Recognition of a Spiroplasma peroxiredoxin by a nanobody

A loop methionine, set between a helix and a short run of isoleucine, asparagine and phenylalanine, marks this binding site on the thioredoxin-dependent peroxiredoxin of Spiroplasma. A nanobody modelled against the site is altered here one mutation at a time. Every structure is computed, and every effect reflects a prediction about the interface, not a measurement.

Target sequence: MNWKTKKYMLENSESKMLSELTGQKGLVLFFYPVANADHCAMELKAYEKKAMAINDKGYNVVGVSRDSVPEQEKFAKSCMINFSLISDSDLTLHNEFKVITSTEPAEEDRSTFILDNNLNVLHELRSVDTSSHIDEVIMKL

Starting nanobody: QVQLVESGGALVQPGGSLRLSCAASGFTFSRYNMRWYRQAPGKEREWVAGMWYDGSLTSYEDSVKGRFTISRDDARNTVYLQMNSLKPEDTAVYYCNVYVFRYYWGQGTQVTVSS

Structure prediction before any mutation:
Amino acid sequence: MNWKTKKYMLENSESKMLSELTGQKGLVLFFYPVANADHCAMELKAYEKKAMAINDKGYNVVGVSRDSVPEQEKFAKSCMINFSLISDSDLTLHNEFKVITSTEPAEEDRSTFILDNNLNVLHELRSVDTSSHIDEVIMKL
Amino acid sequence: QVQLVESGGALVQPGGSLRLSCAASGFTFSRYNMRWYRQAPGKEREWVAGMWYDGSLTSYEDSVKGRFTISRDDARNTVYLQMNSLKPEDTAVYYCNVYVFRYYWGQGTQVTVSS
């Protein structure tokens, strides 16, 4: 499976497979449309506030957008984010998780996926709001 | 392998000052962001201050701005929290924190602000 064995560039310029970013039980993988936008900053900050609770349940949090590595680093810095941000500039993850809409113009759907340690999707939350869906994510962990 | 050891917590009167230290080992200290959290009795652990790895950015929770200062000494692998004008509401166990693909925590150091 190409997307499961591919190495992705992170905001800190390291390259990692998704399996290297999981917690003991799995991974919370969330897609945001664009780095440095106010609604996306709200989402990242809300995830950072809840990251300890998510980690206590055995999951790591990782954010994904198509923005470049420098833009992701700038975004992480401005929001003081500790968790990893993936630069999915070739849209491998976006296409695999089908988070680009079929509308005109095509848009990136704000979506969150809960994966197990084998990267199987346990839950998916599509078209989510920035503030309220994180509690639903925690309930499903 | 990653270890964080906090120290400097004490009992202090309101208006007093303390400096907390966090000695780090098991990772390349100069390449990772450092943060301070605190947990008051009966409350969830909350973020207090953070510092970008290169020292270019610091950030603080609103209630401590102007009173607390985070700093780091890469030669000693140590992050500090200077706490001035302490209030009873600052009473908590203080933890330092680093993310190296997982969150790592120290054991904490108790700060008590009481007359």
């Amino acid at each position: 499976m190409n997307w499961k064995t591919k190495k992705y560039m992170l905001e800190n310029s390291e390259s990692k497979m998704l399996s290297e970013l999981t917690g003991q039980k799995g991974l919370v993988l969330f897609f945001y449309p664009v780095a440095n936008a106010d609604h996306c900053a709200m989402e990242l900050k809300a995830y950072e506030k809840k990251a300890m609770a998510i980690n206590d349940k055995g999951y790591n949090v990782v954010g994904v957008s198509r923005d470049s590595v420098p833009e992701q680093e700038k975004f992480a810095k401005s929001c003081m984010i500790n968790f990893s941000l993936i630069s999915d500039s070739d849209l491998t993850l976006h296409n695999e998780f089908k988070v680009i809409t079929s509308t005109e113009p095509a848009e990136e759907d704000r979506s969150t996926f809960i994966l197990d340690n084998n990267l199987n999707v346990l839950h998916e939350l599509r078209s989510v709001d920035t503030s309220s869906h994180i509690d639903e994510v925690i309930m499903k962990l | 392998q990653v270890q964080l050891v906090e120290s400097g917590g004490a009992l202090v009167q309101p208006g007093g000052s303390l400096r907390l230290s966090c000695a780090a080992s098991g990772f390349t200290f100069s390449r990772y962001n450092m943060r301070w959290y605190r947990q008051a009795p009966g409350k969830e652990r909350e973020w207090v201050a953070g510092m970008w790895y290169d020292g270019s950015l610091t950030s603080y929770e609103d209630s401590v701005k102007g009173r607390f200062t985070i700093s780091r000494d890469d030669a000693r692998n140590t992050v500090y929290l200077q706490m001035n004008s302490l209030k009873p509401e600052d009473t908590a166990v203080y933890y330092c924190n680093v993310y190296v693909f997982r969150y790592y925590w120290g054991q904490g150091t108790q700060v008590t602000v009481s007359s």

Residues are numbered sequentially along each chain, with no antibody numbering scheme. At the outset, the nanobody's CDR2 covers target E73, A76, K77 and M80, while CDR3 spreads from target L10 and L21 to N82 and F83. Each variant is compared with the parent sequence, the best design up to that point. All mutations are in the nanobody.

R35Q replaces a CDR1 arginine that forms a salt bridge with target E48 and rests against target N82. The variant ranks better and becomes the parent sequence. The glutamine gives up the salt bridge but hydrogen-bonds to N82, and nanobody Y99 gains a hydrogen bond to target N60. A shorter, neutral side chain may fit here more easily than arginine.

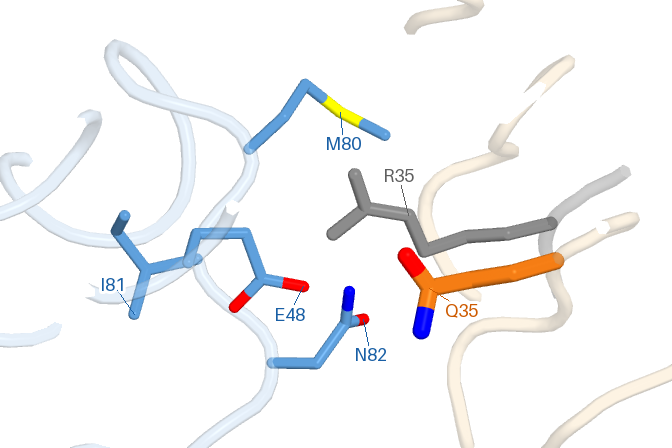
R35Q beside target E48, M80 and N82, with the old side chain in gray, the new one in orange and target residues in blue. The close-ups each come from a single predicted structure, whose polar contacts are dashed; the discussion ignores those that don't recur across predictions.

In CDR3, Y99 lies against target N82, F83 and S84 and hydrogen-bonds to N60 and S84. Y99D is predicted to be strongly deleterious. The aspartate still touches N82 and F83 and bonds to the backbone of F83 and S84, but no longer reaches N60. Placing a charge where an aromatic ring sat probably costs more than the backbone bonds return.

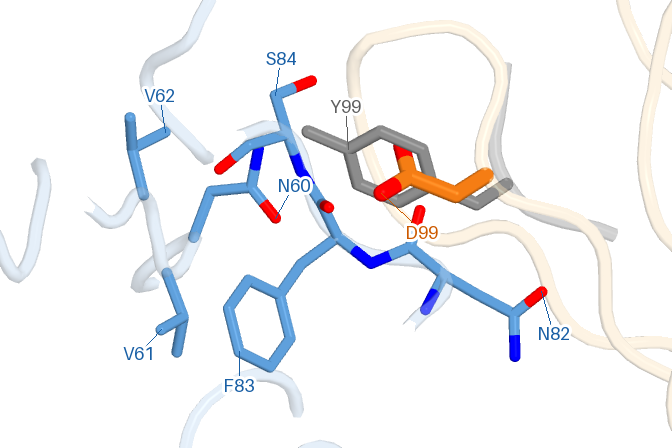
Y99D with target N60, N82, F83 and S84.

G50F adds a side chain to a CDR2 position that only grazes target M80. This mutation is predicted to be beneficial and is carried forward. The ring settles against the methionine, a favorable pairing of nonpolar groups that likely explains part of the gain. Contacts also shift elsewhere: nanobody R31 and Y32 engage target E14, and R31 bonds to the backbone of N12, while nanobody Q35 loses its hold on N82 and L57 leaves M80.

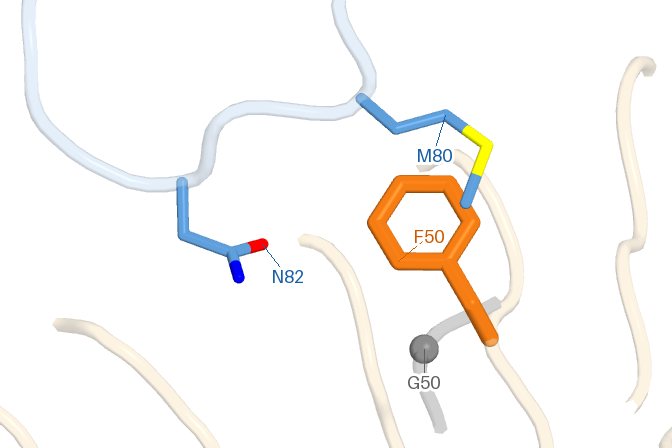
G50F with target M80 and N82.

W52R exchanges the CDR2 tryptophan that lies along target E73, A76 and K77. The result ranks far worse. Arginine forms a salt bridge with E73 and a hydrogen bond to its backbone, yet loses A76. An exposed ion pair seems a poor substitute for a broad ring on this helix, particularly with the positive K77 alongside.

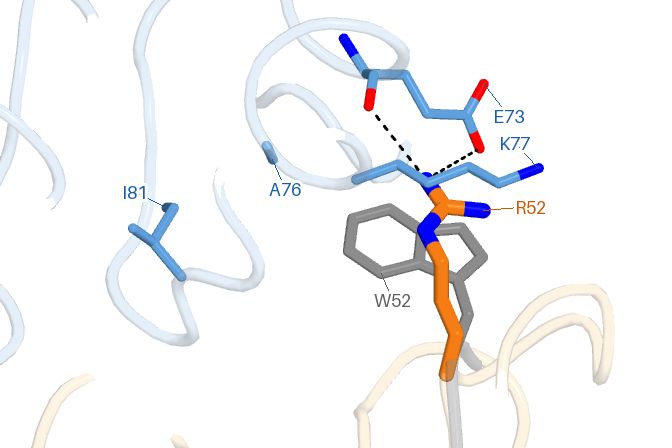
W52R with target E73, A76 and K77.

Y103F removes the hydroxyl from a CDR3 tyrosine that hydrogen-bonds to target E48 and N82 and rests on A51 and M52. The predicted effect is neutral, and the tyrosine stays. Phenylalanine loses both side-chain hydrogen bonds but keeps the nonpolar contacts and a backbone bond to target N55, suggesting that the hydroxyl adds little net benefit.

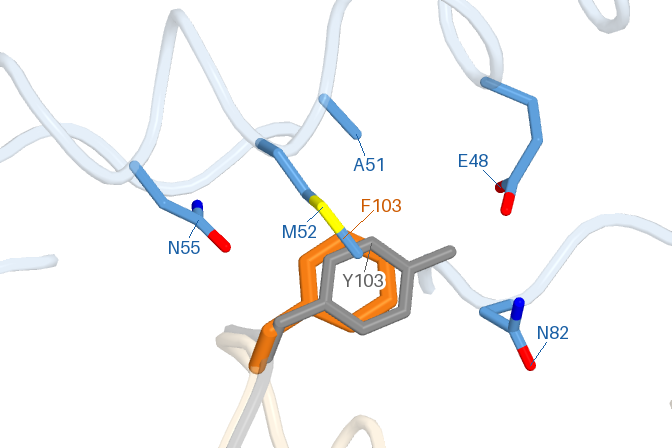
Y103F with target E48, A51, M52, N55 and N82.

Y32 in CDR1 both touches and hydrogen-bonds to target E14. With Y32P, the design ranks much worse. Proline makes no lasting contact with the target, and although nanobody R31 gains a salt bridge with E14, Y53 loses target N12 and Y103 loses its bond to N82. Such scattered changes suggest that proline disturbs the loop in addition to removing a contact.

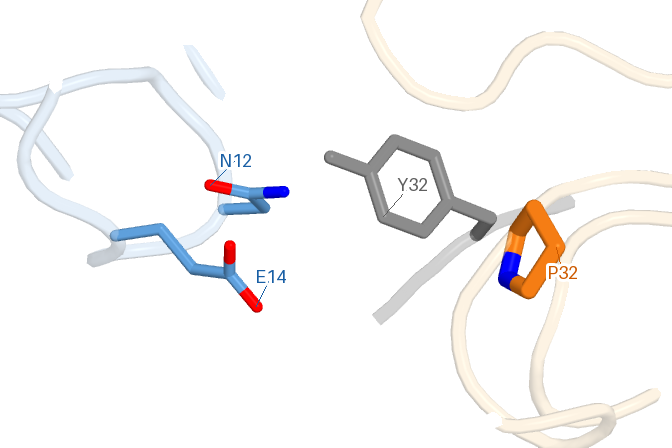
Y32P with target N12 and E14.

F50Y puts a hydroxyl on the CDR2 ring that contacts target M80. The variant ranks about level with the parent sequence, which is retained. Tyrosine keeps the methionine contact and adds a hydrogen bond to target N82. That bond may merely replace one with water, leaving the shared ring as the useful feature.

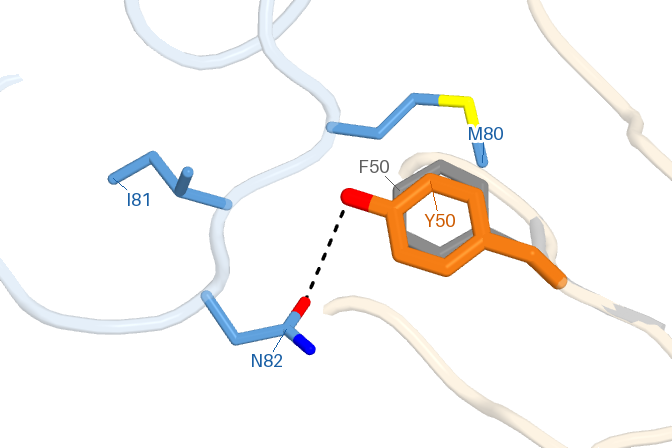
F50Y with target M80 and N82.

R102F changes a CDR3 arginine that leans on target N55. It ranks better and joins the parent sequence. The phenylalanine spreads across target G23, N55, G58, Y59 and N60, and nanobody Y99 regains a hydrogen bond to N60. Either the wider contact or the removal of the long, charged arginine could account for the improvement.

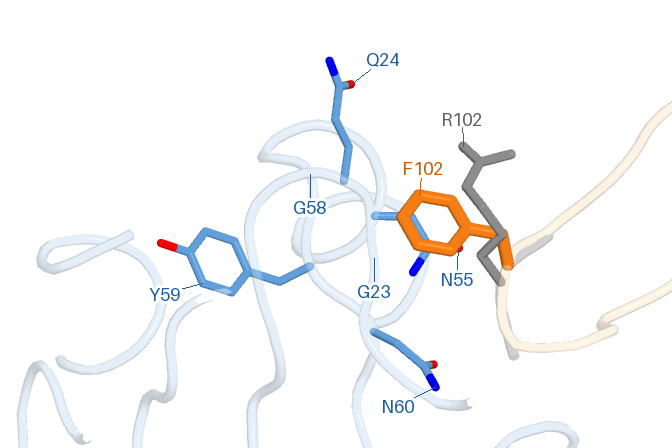
R102F with target G23, N55, G58, Y59 and N60.

F102S then replaces that ring, which spans the same target patch, with a small polar group. The mutation is predicted to be neutral, so phenylalanine remains. Serine only brushes target N55 and N60, while nanobody W52 gains a bond to target E73 and Y99 a contact with N55. Since serine does about as well, the earlier gain probably owes more to losing arginine than to adding a ring.

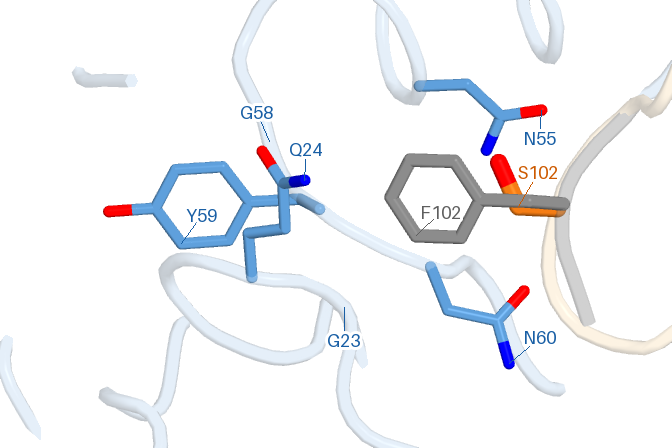
F102S with target G23, N55, G58, Y59 and N60.

L57S shortens a CDR2 leucine that sits against target K77. A large deleterious effect is predicted. Serine still touches the lysine, so the contacts alone do not explain the drop. Leucine may cover the hydrocarbon part of K77 more fully, or help support its own loop.

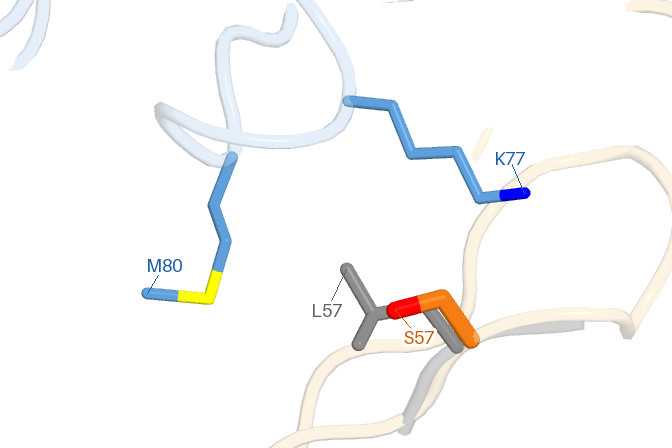
L57S with target K77 and M80.

F101 in CDR3 rests on target L10, K16 and L21. The F101P variant ranks worse. Proline leaves all three and touches only target N60. The cause could be the lost nonpolar contact or the constraint that proline places on the backbone.

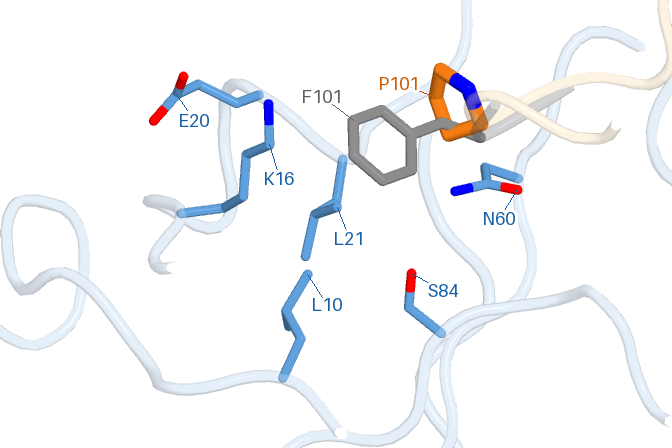
F101P with target L10, K16, L21 and N60.

F101M offers the same target residues, L10, K16 and L21, a flexible side chain in place of the ring. The ranking is essentially unchanged, and the mutation is not kept. Methionine retains L21, adds target T22 and N60, and bonds through its backbone to N55. These contacts may offset those lost, and the position evidently does not need to be aromatic.

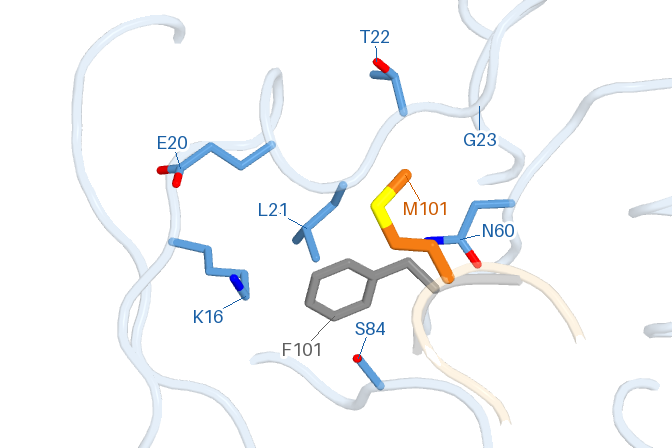
F101M with target K16, L21, T22 and N60.

Y103F is tested again, now with F102 beside it, where the tyrosine still bonds to target E48 and N82 and covers A51 and M52. The prediction is again neutral, and the parent sequence stands. The ring keeps A51 and M52, and the backbone keeps its bond to N55. The hydroxyl thus appears dispensable in both backgrounds.

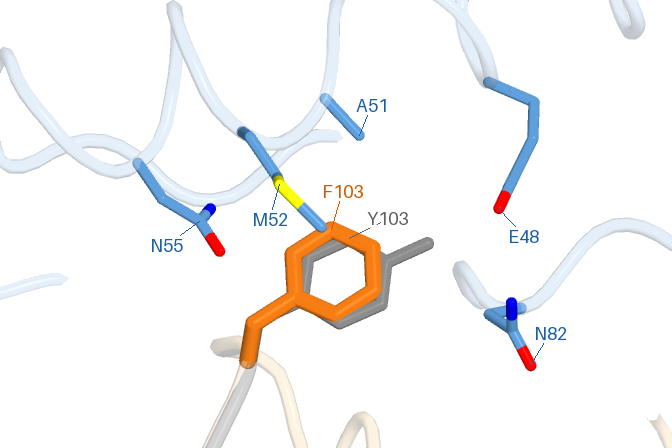
Y103F in the F102 background, with target E48, A51, M52, N55 and N82.

Q35T alters the CDR1 glutamine, which by now has only marginal contact with target N82. This variant ranks far worse. Threonine is similarly marginal, so direct contact offers no explanation. Nanobody Y32 loses its packing against target E14 and Y103 its bond to N82, hinting that the branched side chain unsettles the surrounding loops where glutamine accommodates them.

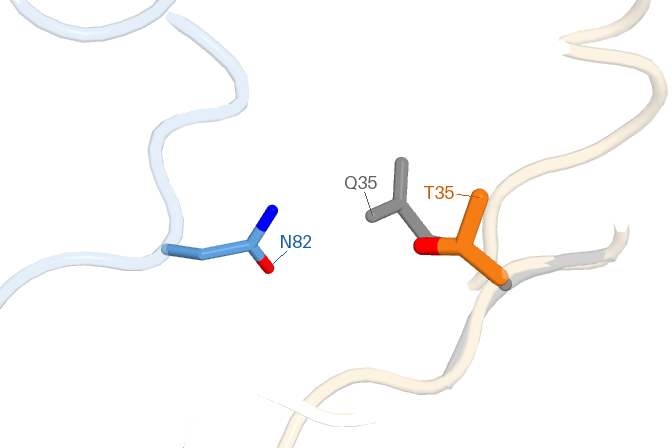
Q35T with target N82.

F101T puts a small polar residue in place of the CDR3 ring on target L10, K16 and L21. It is predicted to be neutral and is not adopted. Threonine touches only target N60, while nanobody Y32 gains a hydrogen bond to K16. Threonine gives up the same contacts as proline without the penalty, which points to backbone constraint as the likelier problem with F101P.

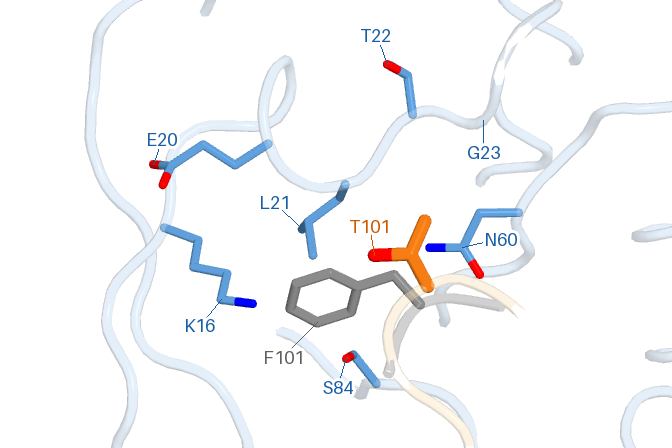
F101T with target K16, L21 and N60.

D54 in CDR2 sits close to target E73, a pairing of like charges. D54P is predicted to be highly deleterious. The proline has no stable target contact, and nanobody S56 loses its hydrogen bond to target K77. Any relief from repulsion is apparently outweighed by distortion of the CDR2 turn.

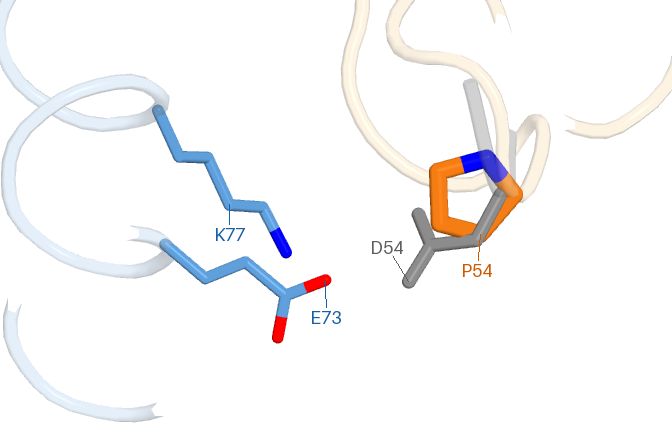
D54P with target E73 and K77.

N33Y enlarges a CDR1 asparagine that hydrogen-bonds to target N82 and the backbone of I81. The design ranks far worse. Tyrosine lies against N82 and bonds to both its side chain and its backbone, but the bond to I81 is gone. The compact amide probably matches this loop in a way that a bulky ring cannot.

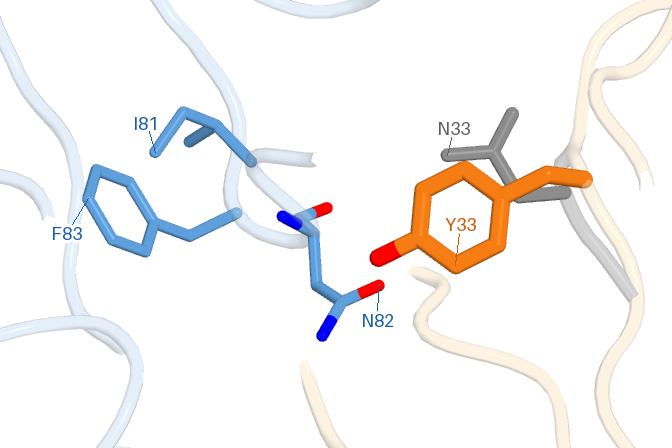
N33Y with target I81, N82 and F83.

The best design carries R35Q, G50F and R102F. It ranks far better than the starting nanobody, and its interface is predicted with confidence.

Final nanobody: QVQLVESGGALVQPGGSLRLSCAASGFTFSRYNMQWYRQAPGKEREWVAFMWYDGSLTSYEDSVKGRFTISRDDARNTVYLQMNSLKPEDTAVYYCNVYVFFYYWGQGTQVTVSS

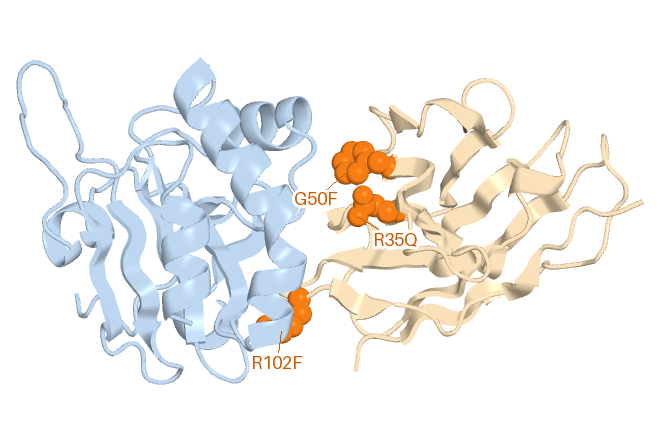
The final complex, with the target in pale blue, the nanobody in pale orange and the side chains that differ from the start as orange spheres.

For this target, the predictions favor ring and hydrocarbon contacts around the methionine and its adjoining helix: phenylalanine or tyrosine at nanobody position 50 against target M80, tryptophan at 52 over target A76 and K77, and leucine at 57 against K77. They favor asparagine at 33 for the target's I81 and N82, tyrosine at 99 across N60, N82 and F83, and tyrosine at 32 beside E14. Glutamine is preferred at 35, apparently for indirect reasons.

The rest of CDR3 is more permissive in the predictions. Position 103 accepts either phenylalanine or tyrosine over target A51 and M52, 101 accepts phenylalanine, methionine or threonine, and 102 accepts phenylalanine or serine. The choices predicted to be unfavorable are arginine at 35, 52 or 102, aspartate at 99, proline at 32, 54 or 101, threonine at 35, serine at 57 and tyrosine at 33. An added salt bridge or hydrogen bond is not, by itself, a sign of better predicted binding on this surface.